Interviewer: One glutamate on the target is met by a lysine, a threonine and an alanine of the binder at once. It belongs to a bacterial XRE family transcriptional regulator, and the binder is a nanobody.

The target sequence is MSRELQNSPDILARAFGDVLRSVRKERGLSQEELGDESGYHRTYVSLLERGLKSPSLQTIFQLAHALNTPPSKLLADVEGVMREMTP

The starting nanobody is QVQLQESGGGLVQPGGSLRLSCAASGSISSILAMGWYRQTPGNQRELVATILSSGEIRYADSLKGRFTISRENAENTVYLQMNSLKPEDTAIYYCKYLFRLPYGPSEDYWGQGTQVTVSS

Modelled complex:
């Protein structure tokens, strides 16, 4: 274990979850519908949106595809939200 | 095209209260964050409070307990309730929204500012 961020709620995971929920709602999808489209169970989508799980790169791409948005756009939005969370 | 309209500023005596509001109008995409900043002459704008689309809230440390940020259910309006106002709270207060755009990075939009004056 090296960095404090690895032992506490991850700002990145929380920011990703915030953006994921925002984009999902913008598309009019339930968590179950997003899960079905992306190949993940609704419970996992819920954990991601609450920042309780960190997504793998593969997960990010599959979710972005299901949301009909480029993964790069999704990550750019995540960077924007992260700036709001840090000094 | 998005426009931000602040309101609720003005003159108040020490110990008084004000409620600022900021409404966004126009072609509104997803709002990722909303917040309030303030600025005194000769100084940089400083964070007062921000609220994320999740509802997560962050306040400037010096303002804890006196100021409360909130939003309405439609999420197009953000409020700042300011209680126990002191002369050092005198400033121009700006709202800021972080919008998710259809393409490219998210973008900050700023209001024109509203003056709050707490006269001693």
């Amino acid at each position: 274990m090296s960095r404090e961020l690895q032992n506490s709620p991850d700002i990145l995971a929380r920011a990703f979850g915030d953006v994921l929920r925002s984009v999902r709602k913008e598309r009019g999808l339930s968590q179950e519908e997003l899960g079905d489209e992306s190949g993940y169970h609704r419970t996992y989508v819920s954990l991601l949106e609450r920042g309780l799980k960190s997504p793998s790169l593969q997960t990010i791409f599959q979710l972005a595809h299901a949301l009909n948005t480029p993964p790069s756009k999704l990550l750019a939005d995540v960077e924007g939200v992260m700036r709001e969370m840090t000094p | 095209q998005v426009q931000l309209q602040e309101s609720g500023g003005g003159l108040v005596q020490p110990g008084g209260s004000l409620r600022l509001s900021c409404a966004a109008s126009g072609s509104i995409s997803s709002i990722l964050a909303m917040g309030w900043y303030r600025q005194t002459p000769g100084n940089q704008r400083e964070l007062v409070a921000t609220i994320l689309s999740s509802g997560e809230i962050r306040y400037a440390d010096s303002l804890k307990g006196r100021f409360t940020i909130s939003r309405e259910n439609a999420e197009n309006t953000v409020y700042l309730q300011m209680n126990s106002l002191k002369p050092e709270d005198t400033a121009i207060y700006y709202c800021k929204y972080l919008f998710r755009l259809p393409y490219g990075p998210s973008e900050d939009y700023w209001g024109q500012g509203t003056q709050v004056t707490v006269s001693s």

How should we read the results?

Designer: Structures and outcomes alike are computed, with nothing measured in a lab. Numbering runs sequentially along each chain, so that glutamate is target E84. Mutations are always in the binder, and each round is compared with the parent, the best design so far. Only a round that beats it is carried forward.

Interviewer: Do S29A and S30I together tighten or loosen the modelled complex?

Designer: Neither. In CDR1, residue 29 loses a marginal contact with target E26. Residue 30 trades its hydrogen bond to E26 for packing against target S22 and E26, apparently an even exchange.

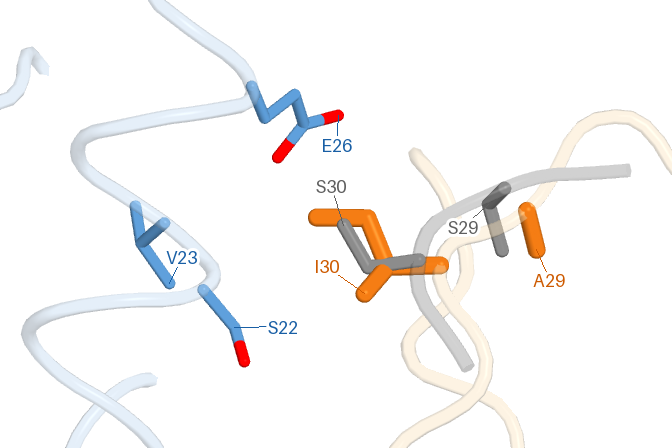
S29A and S30I near target S22, V23 and E26, with old side chains gray, new ones orange and target residues blue. The close-ups each come from a single predicted structure, whose polar contacts are dashed; some don't hold up in repeat predictions, and the text doesn't count them.

Interviewer: Is the S53G variant predicted to bind worse than the parent?

Designer: No, it is equivalent. This CDR2 serine only grazes target D18, R21 and S22, and glycine still brushes D18, so there seems little to lose.

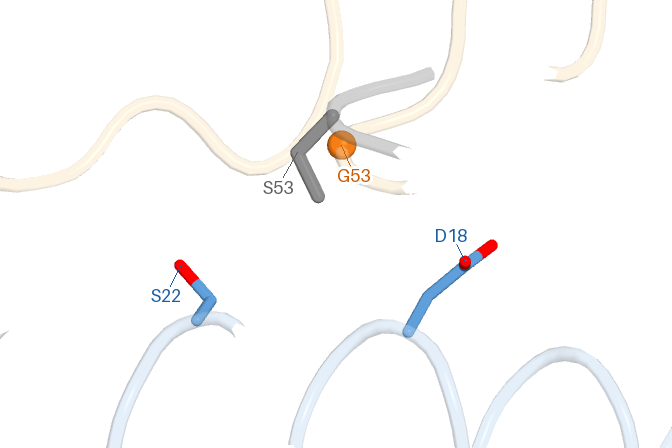
S53G beside target D18 and S22.

Interviewer: Would S29A alone count as affinity maturation?

Designer: No, predicted affinity stays flat. The serine's faint touch on target E26 disappears, which suggests its hydroxyl contributes little.

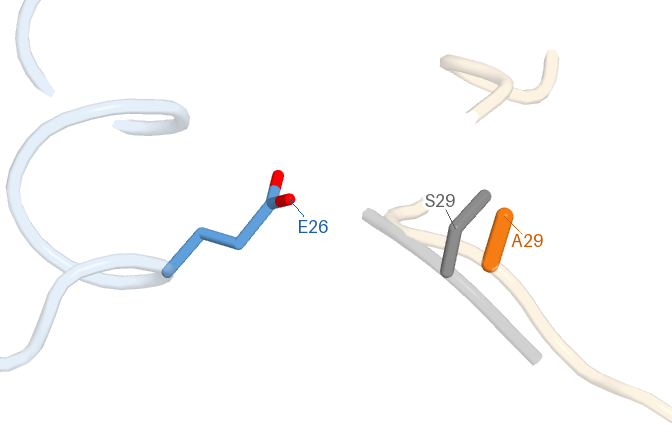
S29A near target E26.

Interviewer: Is S30I alone an improvement or a regression?

Designer: Neither; predicted binding is on par. Isoleucine cannot keep the hydrogen bond to target E26, but it rests against S22, V23 and E26, which may compensate.

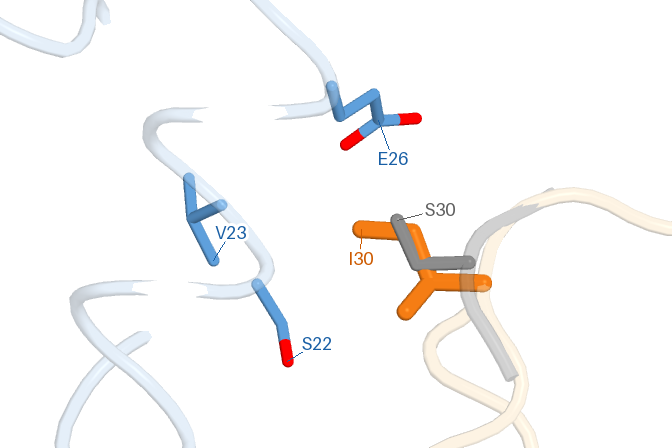
S30I with target S22, V23 and E26.

Interviewer: How do A33G and L98G change affinity?

Designer: They are predicted to lower it sharply. In the parent, CDR1's A33 lies against target E84, and CDR3's L98 covers target G80 and V81. With both side chains gone, the model cannot place the binder reliably. Lost nonpolar packing or a floppier backbone could be responsible, at either position.

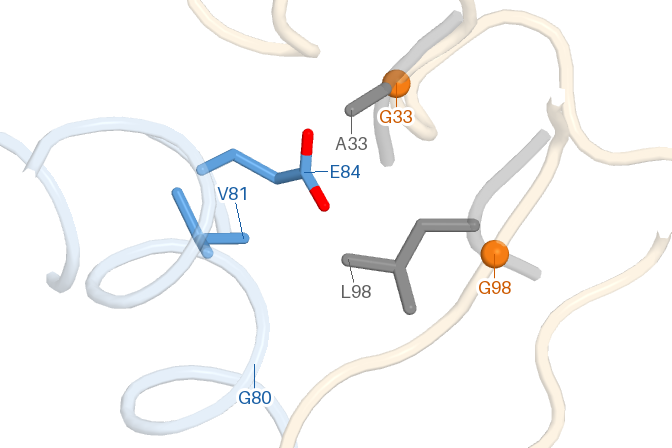
A33G and L98G laid onto the parent's pose, by target G80, V81 and E84.

Interviewer: Do L32M and R100L tighten or loosen the computed complex?

Designer: Neither. In CDR1, methionine keeps the contact with target V81, leaves D77 and reaches D18, V19 and S22. In CDR3, R100 gives up salt bridges to target E26 and D77 and a hydrogen bond to T69, while leucine packs against S22, V23 and D77. New packing, and relief from the target's positive R27 and K73, may offset those losses.

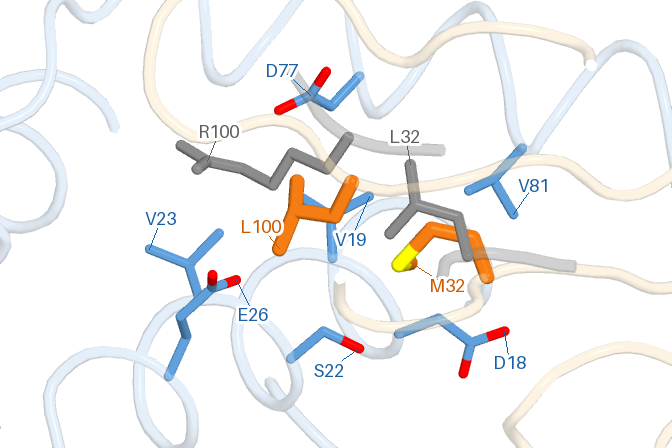
L32M and R100L among target D18, V19, S22, V23, E26, D77 and V81.

Interviewer: Is the variant with E56S and L98Y worse at binding?

Designer: Yes, it is predicted to be worse, and its pose is uncertain. Serine cannot form the salt bridge that CDR2's E56 makes with target R14, and tyrosine may be too bulky where leucine meets target G80 and V81. Either could explain it.

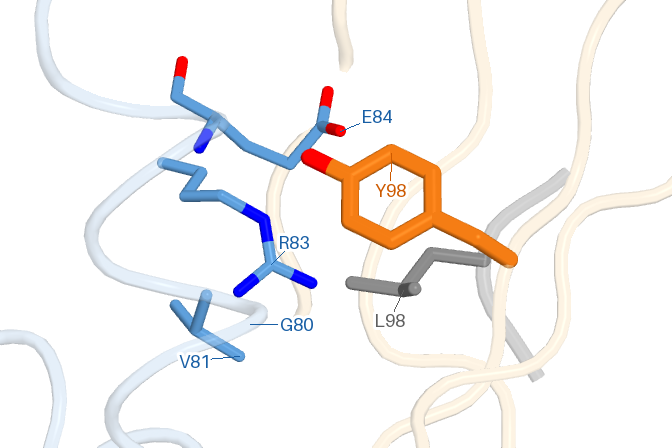
L98Y laid onto the parent's pose, by target G80, V81, R83 and E84.

Interviewer: Would S29A with S106P mature affinity?

Designer: Yes, the predicted gain is large, and this becomes the parent. Residue 29 again loses its faint contact. In CDR3, proline replaces a hydrogen bond to target D77 with packing against A76 and D77. Since S29A alone is neutral, proline is the likely cause, perhaps because its ring fits the helix surface while stiffening the loop.

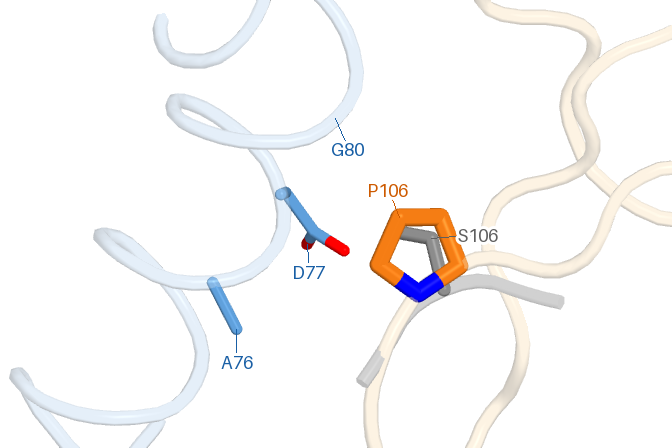
S106P against target A76, D77 and G80.

Interviewer: Are L32F and L52G an improvement or a regression?

Designer: A large predicted regression, with no dependable pose. Both parent leucines touch target V81, and L52 in CDR2 also reaches M85. The ring might crowd this hydrophobic patch, or glycine might leave it uncovered; the pair cannot tell us which.

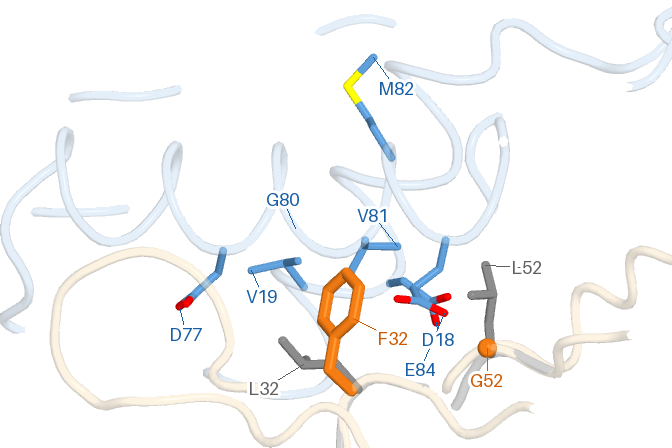
L32F and L52G laid onto the parent's pose, near target D18, V19, D77, V81 and E84.

Interviewer: How does G104P change affinity?

Designer: It probably lowers it, the model predicts. The backbone of this CDR3 glycine hydrogen-bonds to target K73, whereas proline only packs there. The loop may need glycine's flexibility to make that bond.

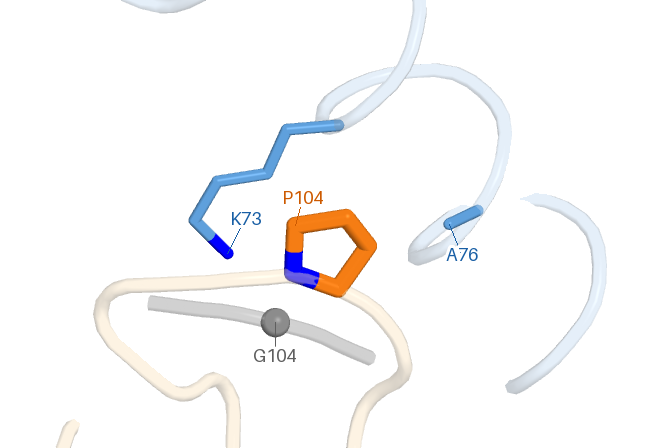
G104P beside target K73 and A76.

Interviewer: Do Y103Q and P106H tighten or loosen the modelled complex?

Designer: They loosen it greatly. CDR3 residue 103 only skims target K73, before and after. Histidine hydrogen-bonds to the backbone of target A76 and packs against D77 and G80, so the contacts don't explain the drop. Losing proline's rigidity might, though Y103Q could also matter.

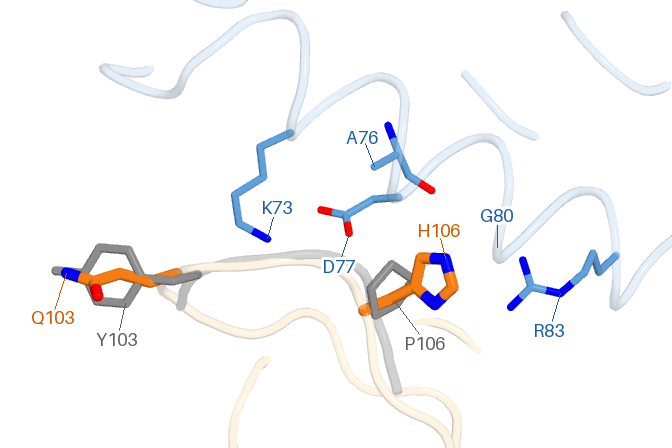
Y103Q and P106H near target K73, A76, D77, G80 and R83.

Interviewer: Is L98F worse at binding than the parent?

Designer: Yes, far worse in the prediction. Phenylalanine still touches target G80 and adds E84, but binder L52 loses its contact with target V81. Glycine lets a partner approach the helix closely, and a large ring there may push the neighbouring loop out of place.

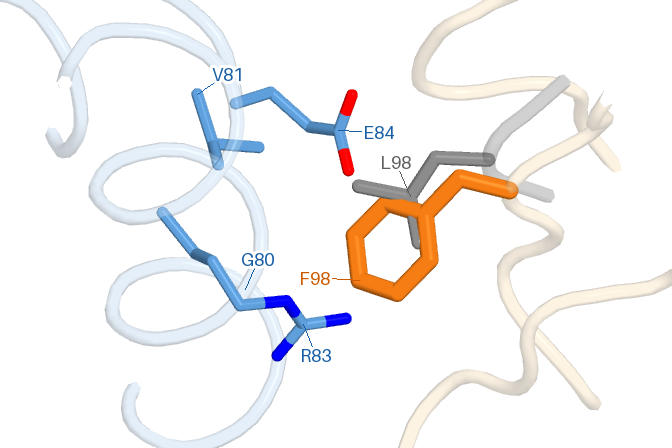
L98F with target G80, V81, R83 and E84.

Interviewer: Would S30I mature affinity on this parent?

Designer: No, computed affinity stays flat. Packing replaces the hydrogen bond to target E26. Binder R100 loses its salt bridge to E26 but picks up target T69 and K73, so this edge seems able to rearrange at little cost.

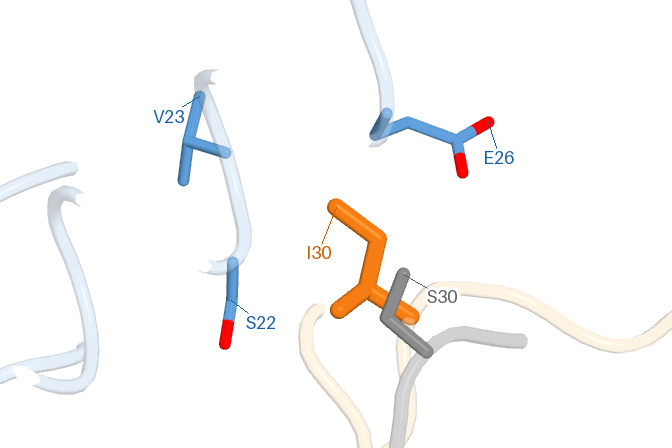
S30I near target S22, V23 and E26.

Interviewer: Is S54A an improvement or a regression?

Designer: Neither; it is predicted to perform on par. This CDR2 serine hydrogen-bonds to target D18. Alanine packs against D18 and bonds to it through the backbone, which may make the hydroxyl unnecessary.

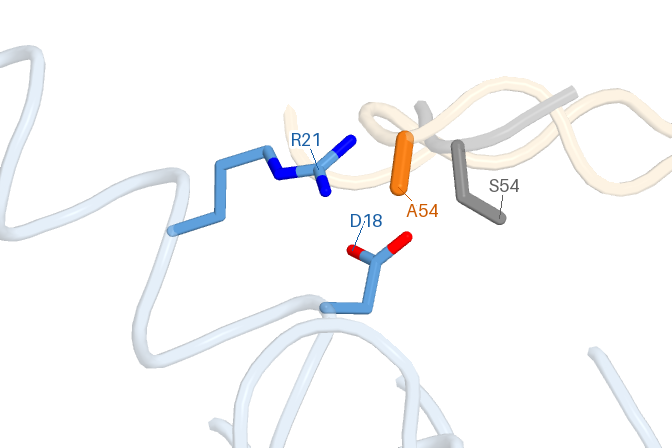
S54A beside target D18 and R21.

Interviewer: How do S54K and P106K change affinity?

Designer: Predicted affinity falls steeply, and the model finds no convincing placement. The parent's S54 bonds to target D18, and P106 sits against A76 and D77. Lysines might seem suited to those aspartates, but their long, flexible chains may fit poorly. The blame cannot be divided.

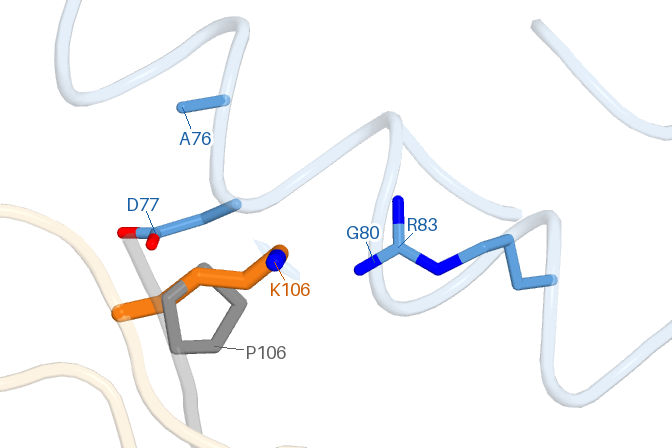
P106K with target A76, D77, G80 and R83.

Interviewer: Do E56S and G104R tighten or loosen the computed complex?

Designer: They loosen it. Residue 56 loses its salt bridge and packing with target R14. Residue 104 loses its backbone bond to target K73, and arginine, sharing that lysine's charge, hardly reaches it. Both losses are plausible causes.

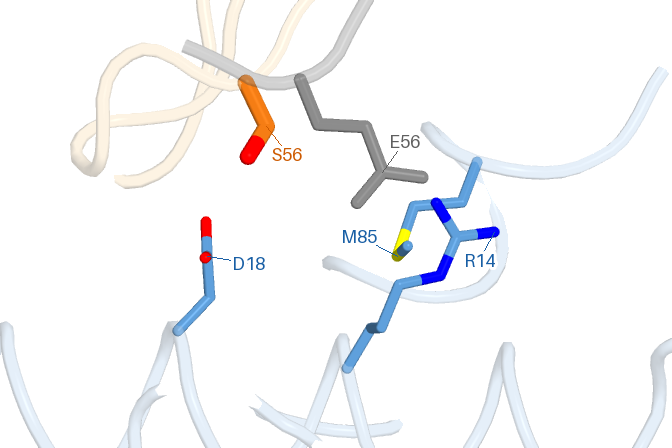
E56S near target R14, D18 and M85.

Interviewer: Is L52F worse at binding than the parent?

Designer: No, the prediction is equivalent. The ring keeps target V81 and M85 and adds E84, while binder A33 and T50 lose their contacts with E84. The gain and losses seem to cancel.

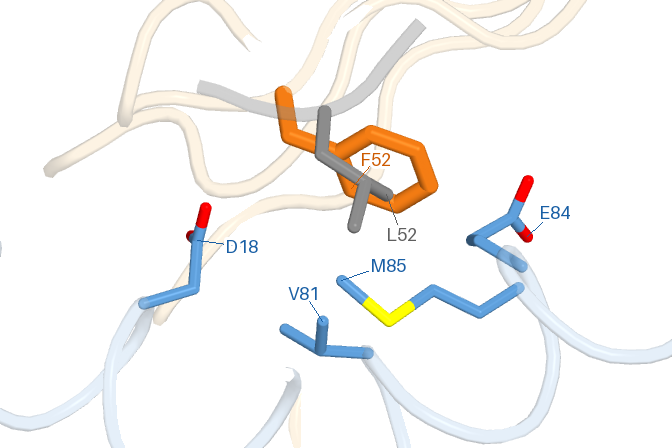
L52F with target D18, V81, E84 and M85.

Interviewer: Would F99I be an affinity-maturing change?

Designer: Yes, predicted affinity rises, and it is carried forward. Neither side chain at this CDR3 position holds a steady contact with the target, so contacts offer no explanation. It may influence how the loop presents its neighbours, L98 and R100.

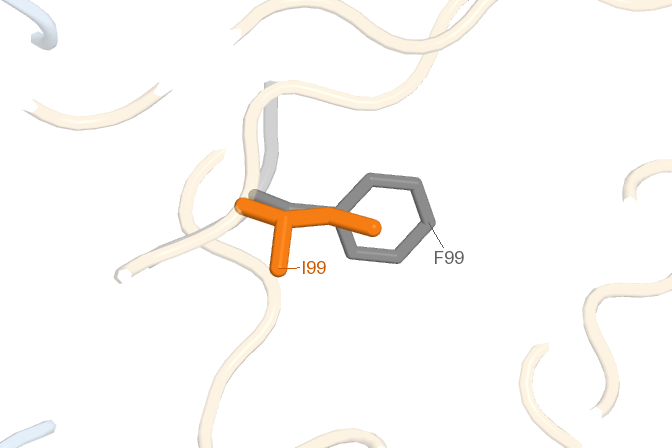
F99I, with no target residue close enough to be drawn.

Interviewer: Which design is best overall?

Designer: The one carrying S29A, F99I and S106P. It is predicted to bind far better than the start, with moderate confidence in the interface.

Its sequence is QVQLQESGGGLVQPGGSLRLSCAASGSIASILAMGWYRQTPGNQRELVATILSSGEIRYADSLKGRFTISRENAENTVYLQMNSLKPEDTAIYYCKYLIRLPYGPPEDYWGQGTQVTVSS

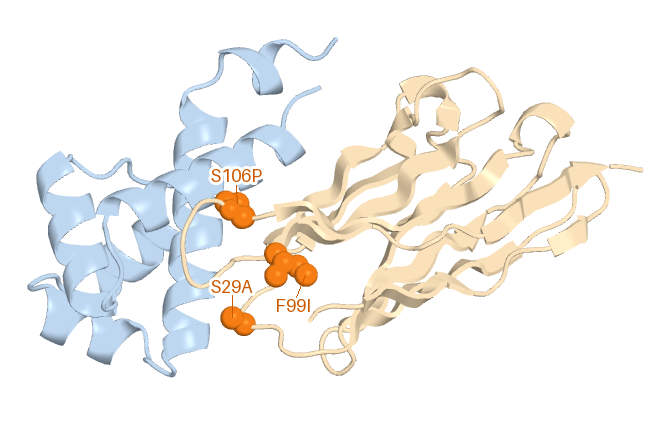
The final complex, with the target pale blue, the binder pale orange and side chains that differ from the start as orange spheres.

Interviewer: So what does this target want from a binder?

Designer: The predictions favor nonpolar cover over target G80, V81 and M85, supplied by binder L32, L52 and L98. Leucine suits position 98, while 52 also accepts phenylalanine. In CDR3, they favor proline at 106 against target D77, glycine at 104 for the backbone bond to target K73, and isoleucine over phenylalanine at 99.

Around that core, binder K96 pairs with target E84, a bridge no round tests. Binder E56 pairs with target R14 and looks worth keeping, though it is never changed alone. Binder positions 29, 30, 53 and 54 tolerate the modest swaps tried in isolation, and R100's salt bridges appear replaceable, at least alongside L32M.

The predictions argue against an aromatic ring at 98 and proline at 104. Less certainly, because these come only in pairs, they also argue against glycine in the nonpolar core, arginine at 104, and histidine or lysine at 106.